Interviewer: This site mixes charged groups, amides and backbone edges with hydrophobic side chains. How does an antibody satisfy them all?

The target is ribosomal protein bL21 from Wolbachia pipientis: MFAVIETGGKQYLVKKGSIIKVERLQAEEKEEVEINKVICVSNNGLSCSSNAVVKAEVLEQCRDKKIIIFKKKRRKNYRRKNGHRQYITVLRINEISLQK

The starting antibody Fv is: VH: QVQLVQSGAEVKKPGASVKVSCKAFGYNLTYSSVHWVRQAPGQGLEWVGWINSFYGTTNYAQKFQGRVTMTRDTSISTAYMELSRLRSDDTAVYYCARELPLANNFDIWGQGTMVTVSS VL: DIQMTQSPSSVSASVGDRVTIACRASESIYNLLNWYQQRPGKAPQLLIYAASFLQSGVPSRFSGSGSGTDFTLTINSLQPEDFATYYCQQMDKYPPTFGGGTKLEIK

Predicted starting complex, target first:
Amino acid sequence: MFAVIETGGKQYLVKKGSIIKVERLQAEEKEEVEINKVICVSNNGLSCSSNAVVKAEVLEQCRDKKIIIFKKKRRKNYRRKNGHRQYITVLRINEISLQK
Amino acid sequence: QVQLVQSGAEVKKPGASVKVSCKAFGYNLTYSSVHWVRQAPGQGLEWVGWINSFYGTTNYAQKFQGRVTMTRDTSISTAYMELSRLRSDDTAVYYCARELPLANNFDIWGQGTMVTVSS
Amino acid sequence: DIQMTQSPSSVSASVGDRVTIACRASESIYNLLNWYQQRPGKAPQLLIYAASFLQSGVPSRFSGSGSGTDFTLTINSLQPEDFATYYCQQMDKYPPTFGGGTKLEIK
């Protein structure tokens, strides 16, 4: 069974056991989050009309790797304008629940 | 166990400001978003805005832009909504509500705070 | 903004009746439709989320169905505590928007 979920403006194709990197969530490591935005599911065939929710576990709160760009940094406030944060949450999909 | 408790009723004059508090019990405020929803007497529910308790980032409904400020103090598990330049049509019950990450629903609501704006 | 149209605006029913409330979104909101119950003088309470999933502690006489634009709340075998106002709400796009409410009154 597969589902397409959406978070942070991005879609992810997942199944039980999938590991995905999403925009950082305000959750602790080892906590379960419930992802309720499910675009469609596939259960032995394509079906985008079924209602589903997805449960995932937070494996890690970390910073994604990013391209190094040279910048002169003289003052702390000078850097505020360079939106450079790439924090991510690593999730493991534990369950895809259908409502029948 | 898990609950949101709001500050008491307020009576204000037009042009004044009001600040409503919303204190979280039984869970860590840091790991949620707090939404504010109001209800004028005999009317339906209207979303005012929210705050991400971890980052302090906010999003306000367009009609409240420039008049509303949402803040939080995670050290005392409390979120705040301040509405300025009050008008008589701001008379309503103001609710705070919790959204857990990715939940896309409001699973816990405060008891509401009546704000009355009268001359 | 996504408009939520809820019908009927009020309904009179008796204990034991089955009641159905409809909610329509002005565009697809996938499954991101919630139902809230508001008893007189109380805050709203989450009843159903993701169109059809019951919130913990909600009696099984409540059920939700639908996806996309058309959604339904059904209450089987009404109890005295079910006489309240019911609101649907979309959470697909900001700002979140509510239906106008359905007041369920005792006949």
């Amino acid at each position: 069974m597969f589902a397409v979920i959406e978070t942070g403006g991005k879609q992810y194709l997942v199944k039980k056991g999938s590991i995905i990197k999403v925009e950082r969530l305000q959750a602790e490591e080892k906590e379960e989050v419930e992802i309720n935005k499910v675009i469609c599911v596939s259960n032995n065939g394509l079906s985008c009309s079924s209602n589903a929710v997805v449960k995932a576990e937070v494996l890690e709160q970390c910073r994604d790797k990013k391209i190094i760009i040279f910048k002169k940094k003289r003052r702390k406030n000078y850097r505020r304008k360079n939106g450079h944060r790439q924090y991510i949450t690593v999730l493991r999909i534990n369950e895809i629940s259908l409502q029948k | 166990q898990v609950q949101l408790v709001q500050s008491g009723a307020e009576v204000k004059k037009p042009g004044a400001s009001v600040k409503v508090s919303c204190k979280a019990f039984g869970y860590n405020l840091t790991y949620s978003s707090v939404h504010w929803v109001r209800q004028a007497p005999g009317q339906g529910l209207e979303w005012v805005g929210w705050i991400n308790s971890f980052y302090g980032t906010t999003n306000y409904a367009q009609k409240f832009q420039g008049r509303v400020t949402m803040t939080r103090d995670t050290s005392i598990s409390t979120a705040y909504m301040e509405l300025s330049r009050l008008r008589s049509d701001d008379t309503a019950v103001y609710y705070c509500a919790r959204e857990l990450p990715l939940a896309n629903n409001f699973d816990i609501w405060g008891q509401g705070t009546m704000v009355t704006v009268s001359s | 903004d996504i408009q939520m149209t809820q019908s009927p605006s009020s309904v009179s029913a008796s204990v034991g009746d089955r009641v159905t409330i409809a909610c329509r979104a002005s565009e697809s909101i996938y499954n991101l439709l919630n139902w809230y119950q508001q008893r007189p003088g109380k805050a709203p309470q989450l009843l159903i989320y993701a169109a059809s999933f019951l919130q913990s502690g909600v009696p099984s006489r409540f059920s939700g169905s639908g996806s996309g634009t058309d959604f339904t709340l059904t209450i089987n075998s009404l109890q005295p505590e079910d006489f309240a106002t019911y609101y649907c709400q979309q959470m697909d796009k900001y700002p979140p928007t509510f239906g106008g409410g359905t007041k369920l009154e005792i006949k």

Designer: Every structure and outcome here comes from computational prediction, not measurement. H: and L: mark the antibody's heavy and light chains, each numbered sequentially, and target residues have no prefix.

Interviewer: The first round changes H:P101 in CDR-H3, which rests against Q26. Briefly, H:P101G and binding?

Designer: It severely impairs predicted binding. No reliable pose emerges. Glycine removes the ring and frees the backbone, which probably unsettles the loop.

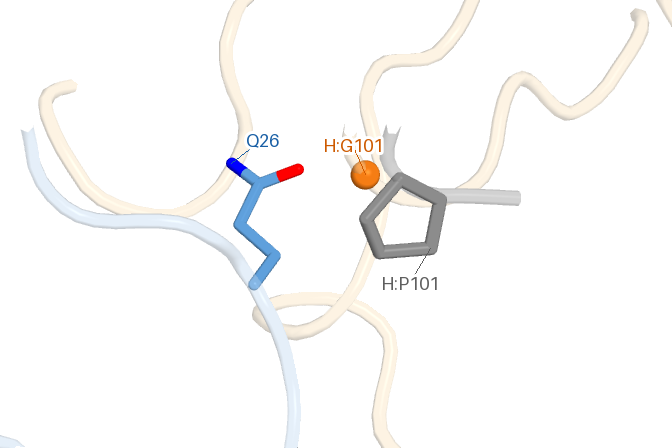
H:P101G near Q26, with the old side chain gray, the new residue orange and the target blue. Throughout, dashed lines are the polar contacts of just the one model drawn; the text counts only contacts that most of the models share.

Interviewer: Rank H:P101Y, at that same Q26 contact, against the start.

Designer: The start is predicted to bind far more strongly. The variant cannot be placed with confidence, suggesting that bulk is no substitute for proline's shape.

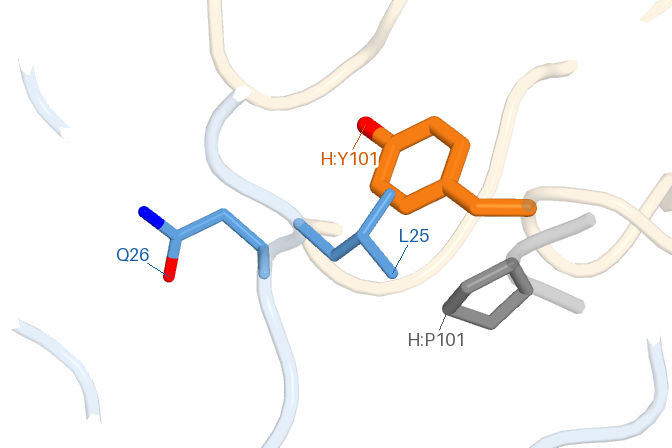
H:P101Y with target residues L25 and Q26.

Interviewer: L:D92 in CDR-L3 forms a salt bridge with K37. Can I order L:D92Y without losing binding?

Designer: No, expect a large drop. The pose is uncertain, but tyrosine lacks the negative charge that pairs with lysine, a plausible cause.

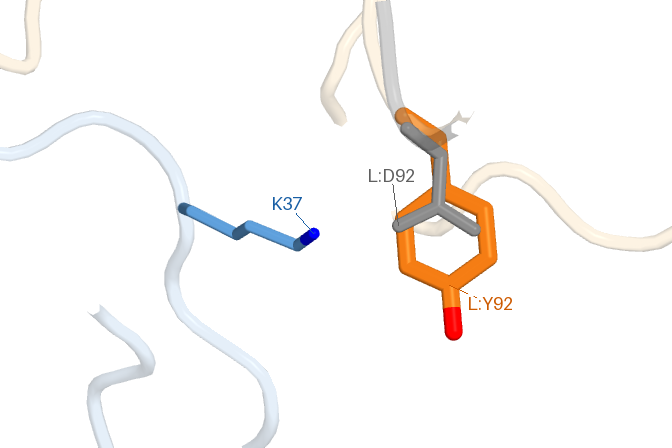
L:D92Y with target residue K37.

Interviewer: L:S52 in CDR-L2 lies against Q99. What does L:S52Q do?

Designer: It sharply weakens predicted binding. With no dependable structure, I can only suggest that glutamine is too long for the space.

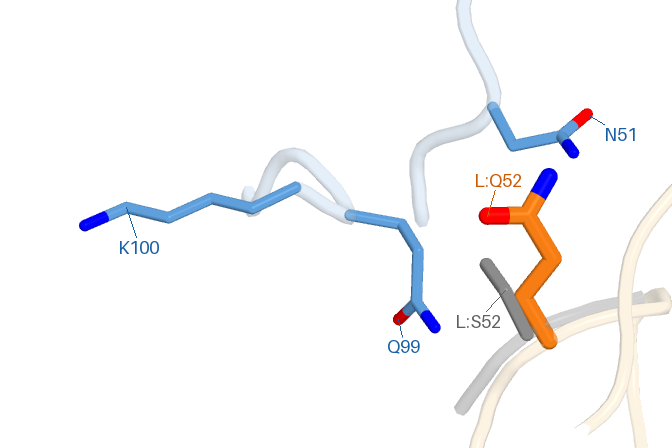
L:S52Q with target residues N51, Q99 and K100.

Interviewer: L:N31 in CDR-L1 hydrogen-bonds to the backbone of N36 and A52. Which binds more strongly, L:N31V or the start?

Designer: The start, by a wide predicted margin. The variant finds no convincing placement, perhaps because valine's side chain cannot form hydrogen bonds.

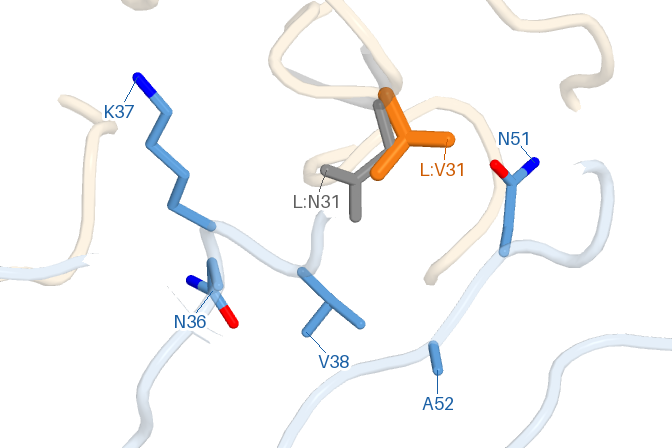
L:N31V laid onto the earlier design's pose, near target residues N36, N51 and A52.

Interviewer: H:L102 in CDR-H3 nestles against T7, L25 and I35, and its backbone bonds to that of N36. Is H:L102D safe to order?

Designer: No, binding is expected to fall. Aspartate keeps the backbone bond and hydrogen-bonds to T7, but loses L25, while L:F53 loses L98. A charged group probably suits this largely hydrophobic patch poorly.

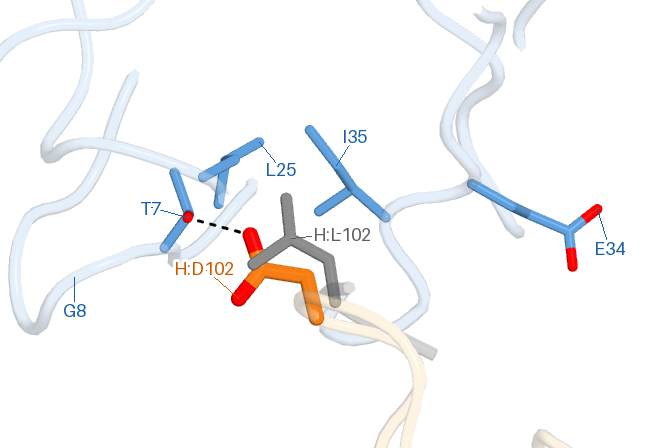
H:L102D with target residues T7, L25 and I35.

Interviewer: And H:L102W, in that same patch?

Designer: It greatly impairs predicted binding. No trustworthy pose results. Tryptophan is hydrophobic, but probably too large to sit where leucine does.

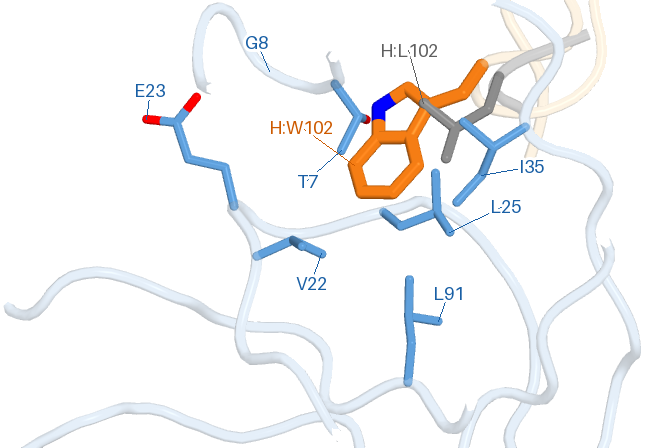
H:L102W among target residues including T7, L25 and I35.

Interviewer: H:N28 in CDR-H1 only grazes the target's E28. How does H:N28D rank against the start?

Designer: They look equivalent in the predictions, so the start stays. Aspartate puts a negative charge near the negative E28, apparently at little cost on the rim of the interface.

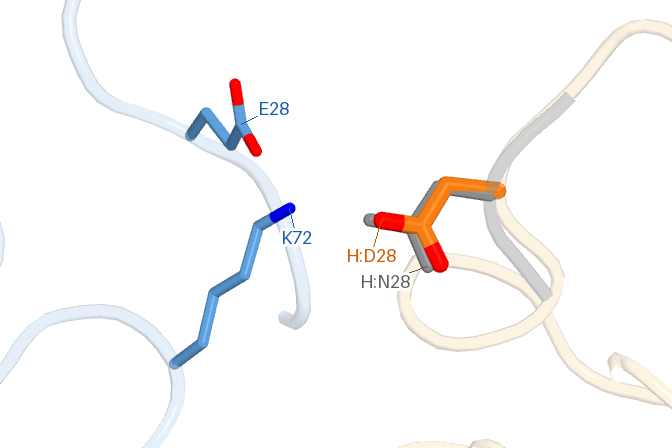
H:N28D with target residues E28 and K72.

Interviewer: L:A50 in CDR-L2 just reaches N36, N51 and V53. Can I order L:A50V without worry?

Designer: Yes, predicted binding improves, making this the best design so far. Valine presses against N36 and V53, and its backbone hydrogen-bonds to N51. L:N31 switches its bonding from N36 and A52 to N51, while L:G66 loses its bond to N51. Filling spare room probably outweighs those losses.

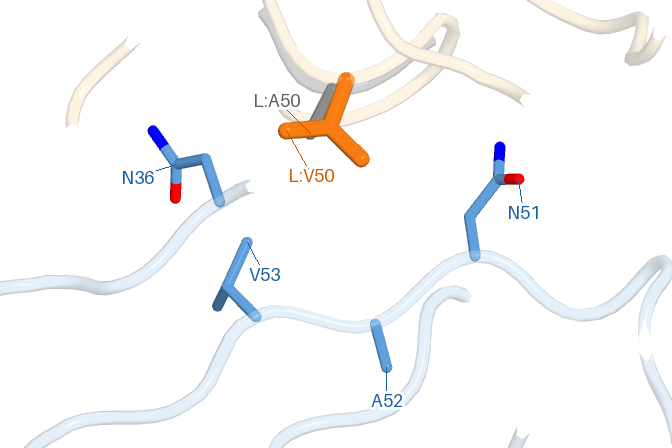
L:A50V with target residues N36, N51, A52 and V53.

Interviewer: With L:A50V carried forward, consider H:N52 in CDR-H2, which brushes Q26. H:N52I and binding?

Designer: Predicted binding weakens. Isoleucine also only skims Q26, so the contacts don't explain the loss.

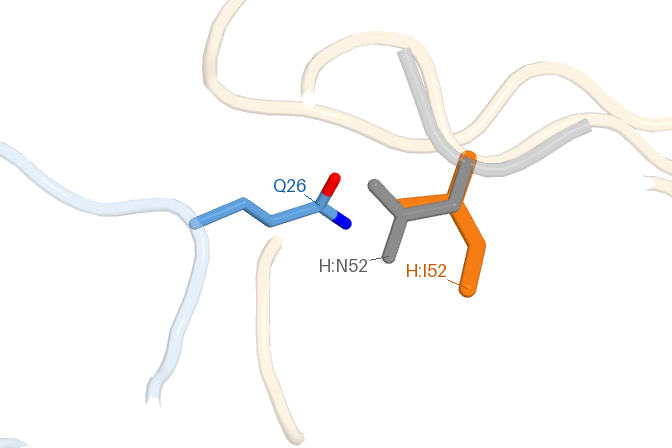
H:N52I with target residue Q26.

Interviewer: L:N31 now touches and hydrogen-bonds to N51. Rank L:N31L against the best design so far.

Designer: Keeping asparagine gives far stronger predicted binding. Leucine still touches N51 but loses the bond, and L:Y30 comes away from K37 and I39. As with valine, the missing polar group seems to matter.

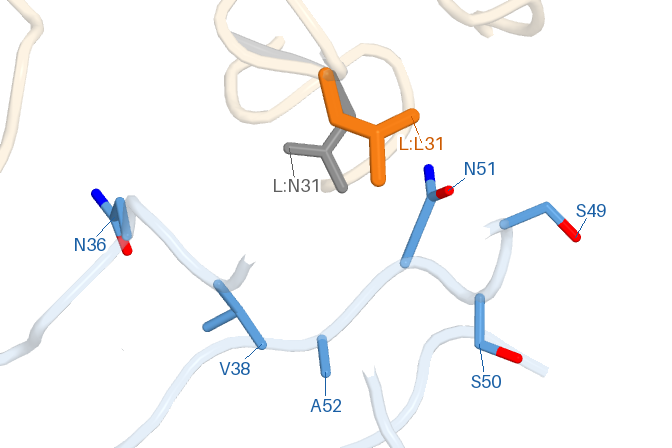
L:N31L with target residues N36, N51 and A52.

Interviewer: Back to H:L102, against T7, L25 and I35. Could I safely order H:L102N?

Designer: No, expect a steep fall in binding. Asparagine hydrogen-bonds to T7 and keeps I35 and the backbone bond, but loses L25. The framework residue L:Y49 also loses its bond to E34. Since asparagine is neutral, lost hydrophobic packing fits this and the aspartate result better than charge alone.

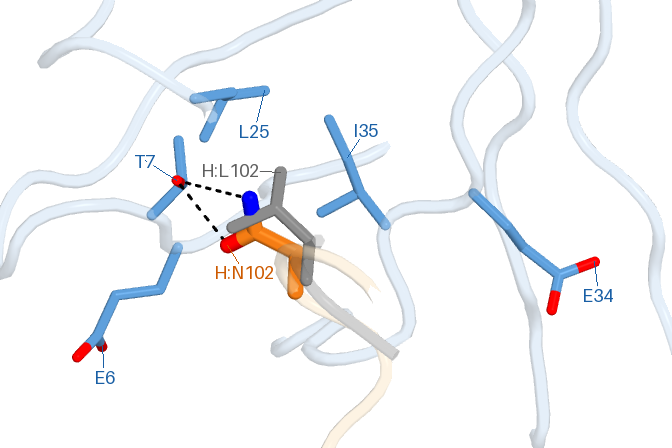
H:L102N with target residues T7, L25, E34 and I35.

Interviewer: H:P101 still rests on Q26. What is the effect of H:P101F?

Designer: Much weaker modelled binding. Phenylalanine scarcely reaches Q26 and E34. Meanwhile H:Y31 loses A27, H:S33 loses its bond to Q26, and H:L102 loses T7. Taken with glycine and tyrosine, this suggests that compact, rigid proline keeps the surrounding contacts aligned.

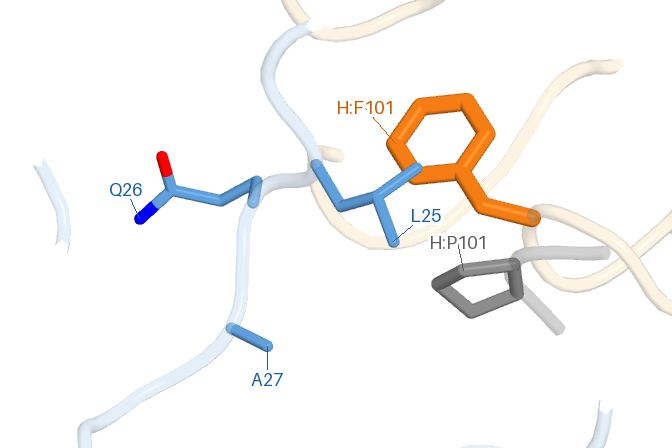
H:P101F with target residues L25, Q26 and A27.

Interviewer: H:F54 in CDR-H2 leans on R24 and Q26. Which is stronger, H:F54R or the best design so far?

Designer: The variant is predicted to bind more strongly, so the mutation is kept. Arginine stays against Q26 and bonds to it through its own backbone, as H:S32 and H:S53 now do too. The benefit may come from how the loops settle around Q26, since no new salt bridge appears.

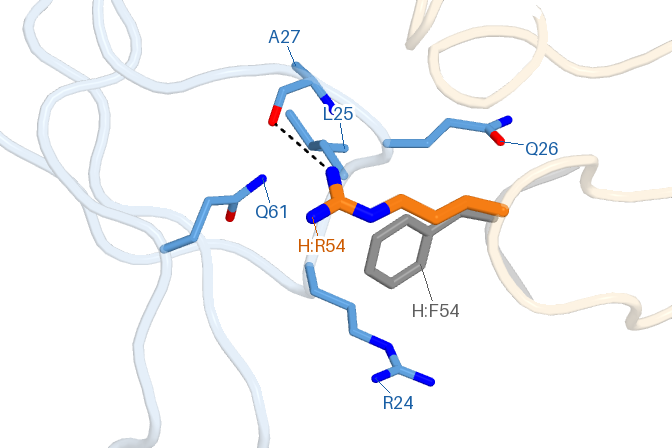
H:F54R with target residues R24, Q26 and A27.

Interviewer: H:T30 in CDR-H1 makes only glancing contact with Q26. Can I add H:T30A without losing binding?

Designer: Yes, binding is expected to improve, and it is kept. Alanine hardly touches Q26 either, but H:Y55 now meets Q26 and H:P101 meets A27. H:R54 trades its backbone bond for one from its side chain to Q26's backbone, while H:S53 loses its bond and H:L102 loses a contact with V33. The gain looks indirect, and its cause is uncertain.

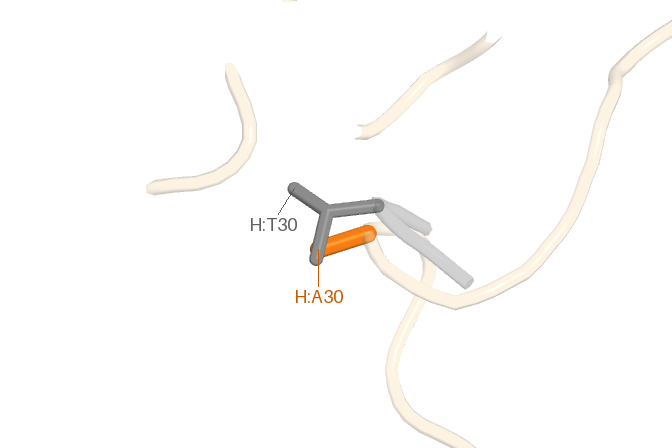
H:T30A, with no target residue close enough to be drawn.

Interviewer: Which design is best overall?

Designer: H:T30A/H:F54R/L:A50V, which has a confidently modelled interface and is predicted to bind far better than the start.

Its sequence is: VH: QVQLVQSGAEVKKPGASVKVSCKAFGYNLAYSSVHWVRQAPGQGLEWVGWINSRYGTTNYAQKFQGRVTMTRDTSISTAYMELSRLRSDDTAVYYCARELPLANNFDIWGQGTMVTVSS VL: DIQMTQSPSSVSASVGDRVTIACRASESIYNLLNWYQQRPGKAPQLLIYVASFLQSGVPSRFSGSGSGTDFTLTINSLQPEDFATYYCQQMDKYPPTFGGGTKLEIK

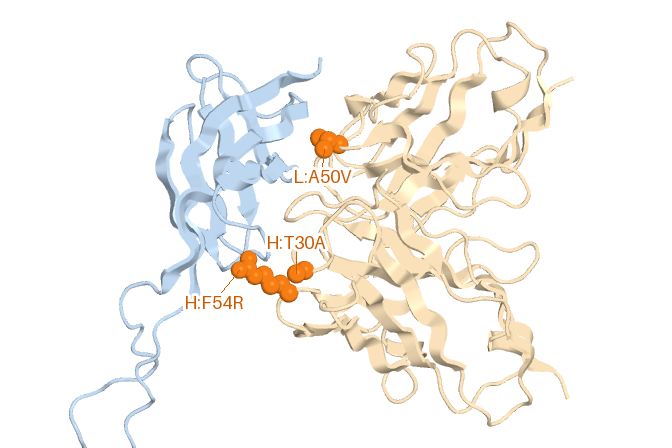
The final complex, with the target pale blue, the binder pale orange and the side chains of H:T30A/H:F54R/L:A50V as orange spheres.

Interviewer: So what does this target want from a binder?

Designer: In CDR-H3, the predictions favor rigid H:P101 against Q26, medium-sized hydrophobic H:L102 against T7, L25 and I35, and backbone bonds to N36. Around Q26 they favor hydrogen-bonding partners such as H:S33 and H:R54, with polar H:N52 and small H:A30 nearby.

On the light chain, they favor an amide at L:N31 for N51, a negative charge at L:D92 for K37, modest hydrophobic bulk at L:V50 and a small side chain at L:S52.

They argue against glycine or aromatics at H:P101, polar or oversized replacements for H:L102, and a longer side chain at L:S52. They also disfavor trading the amides of L:N31 and H:N52 for hydrocarbon, or giving up the salt bridge to K37.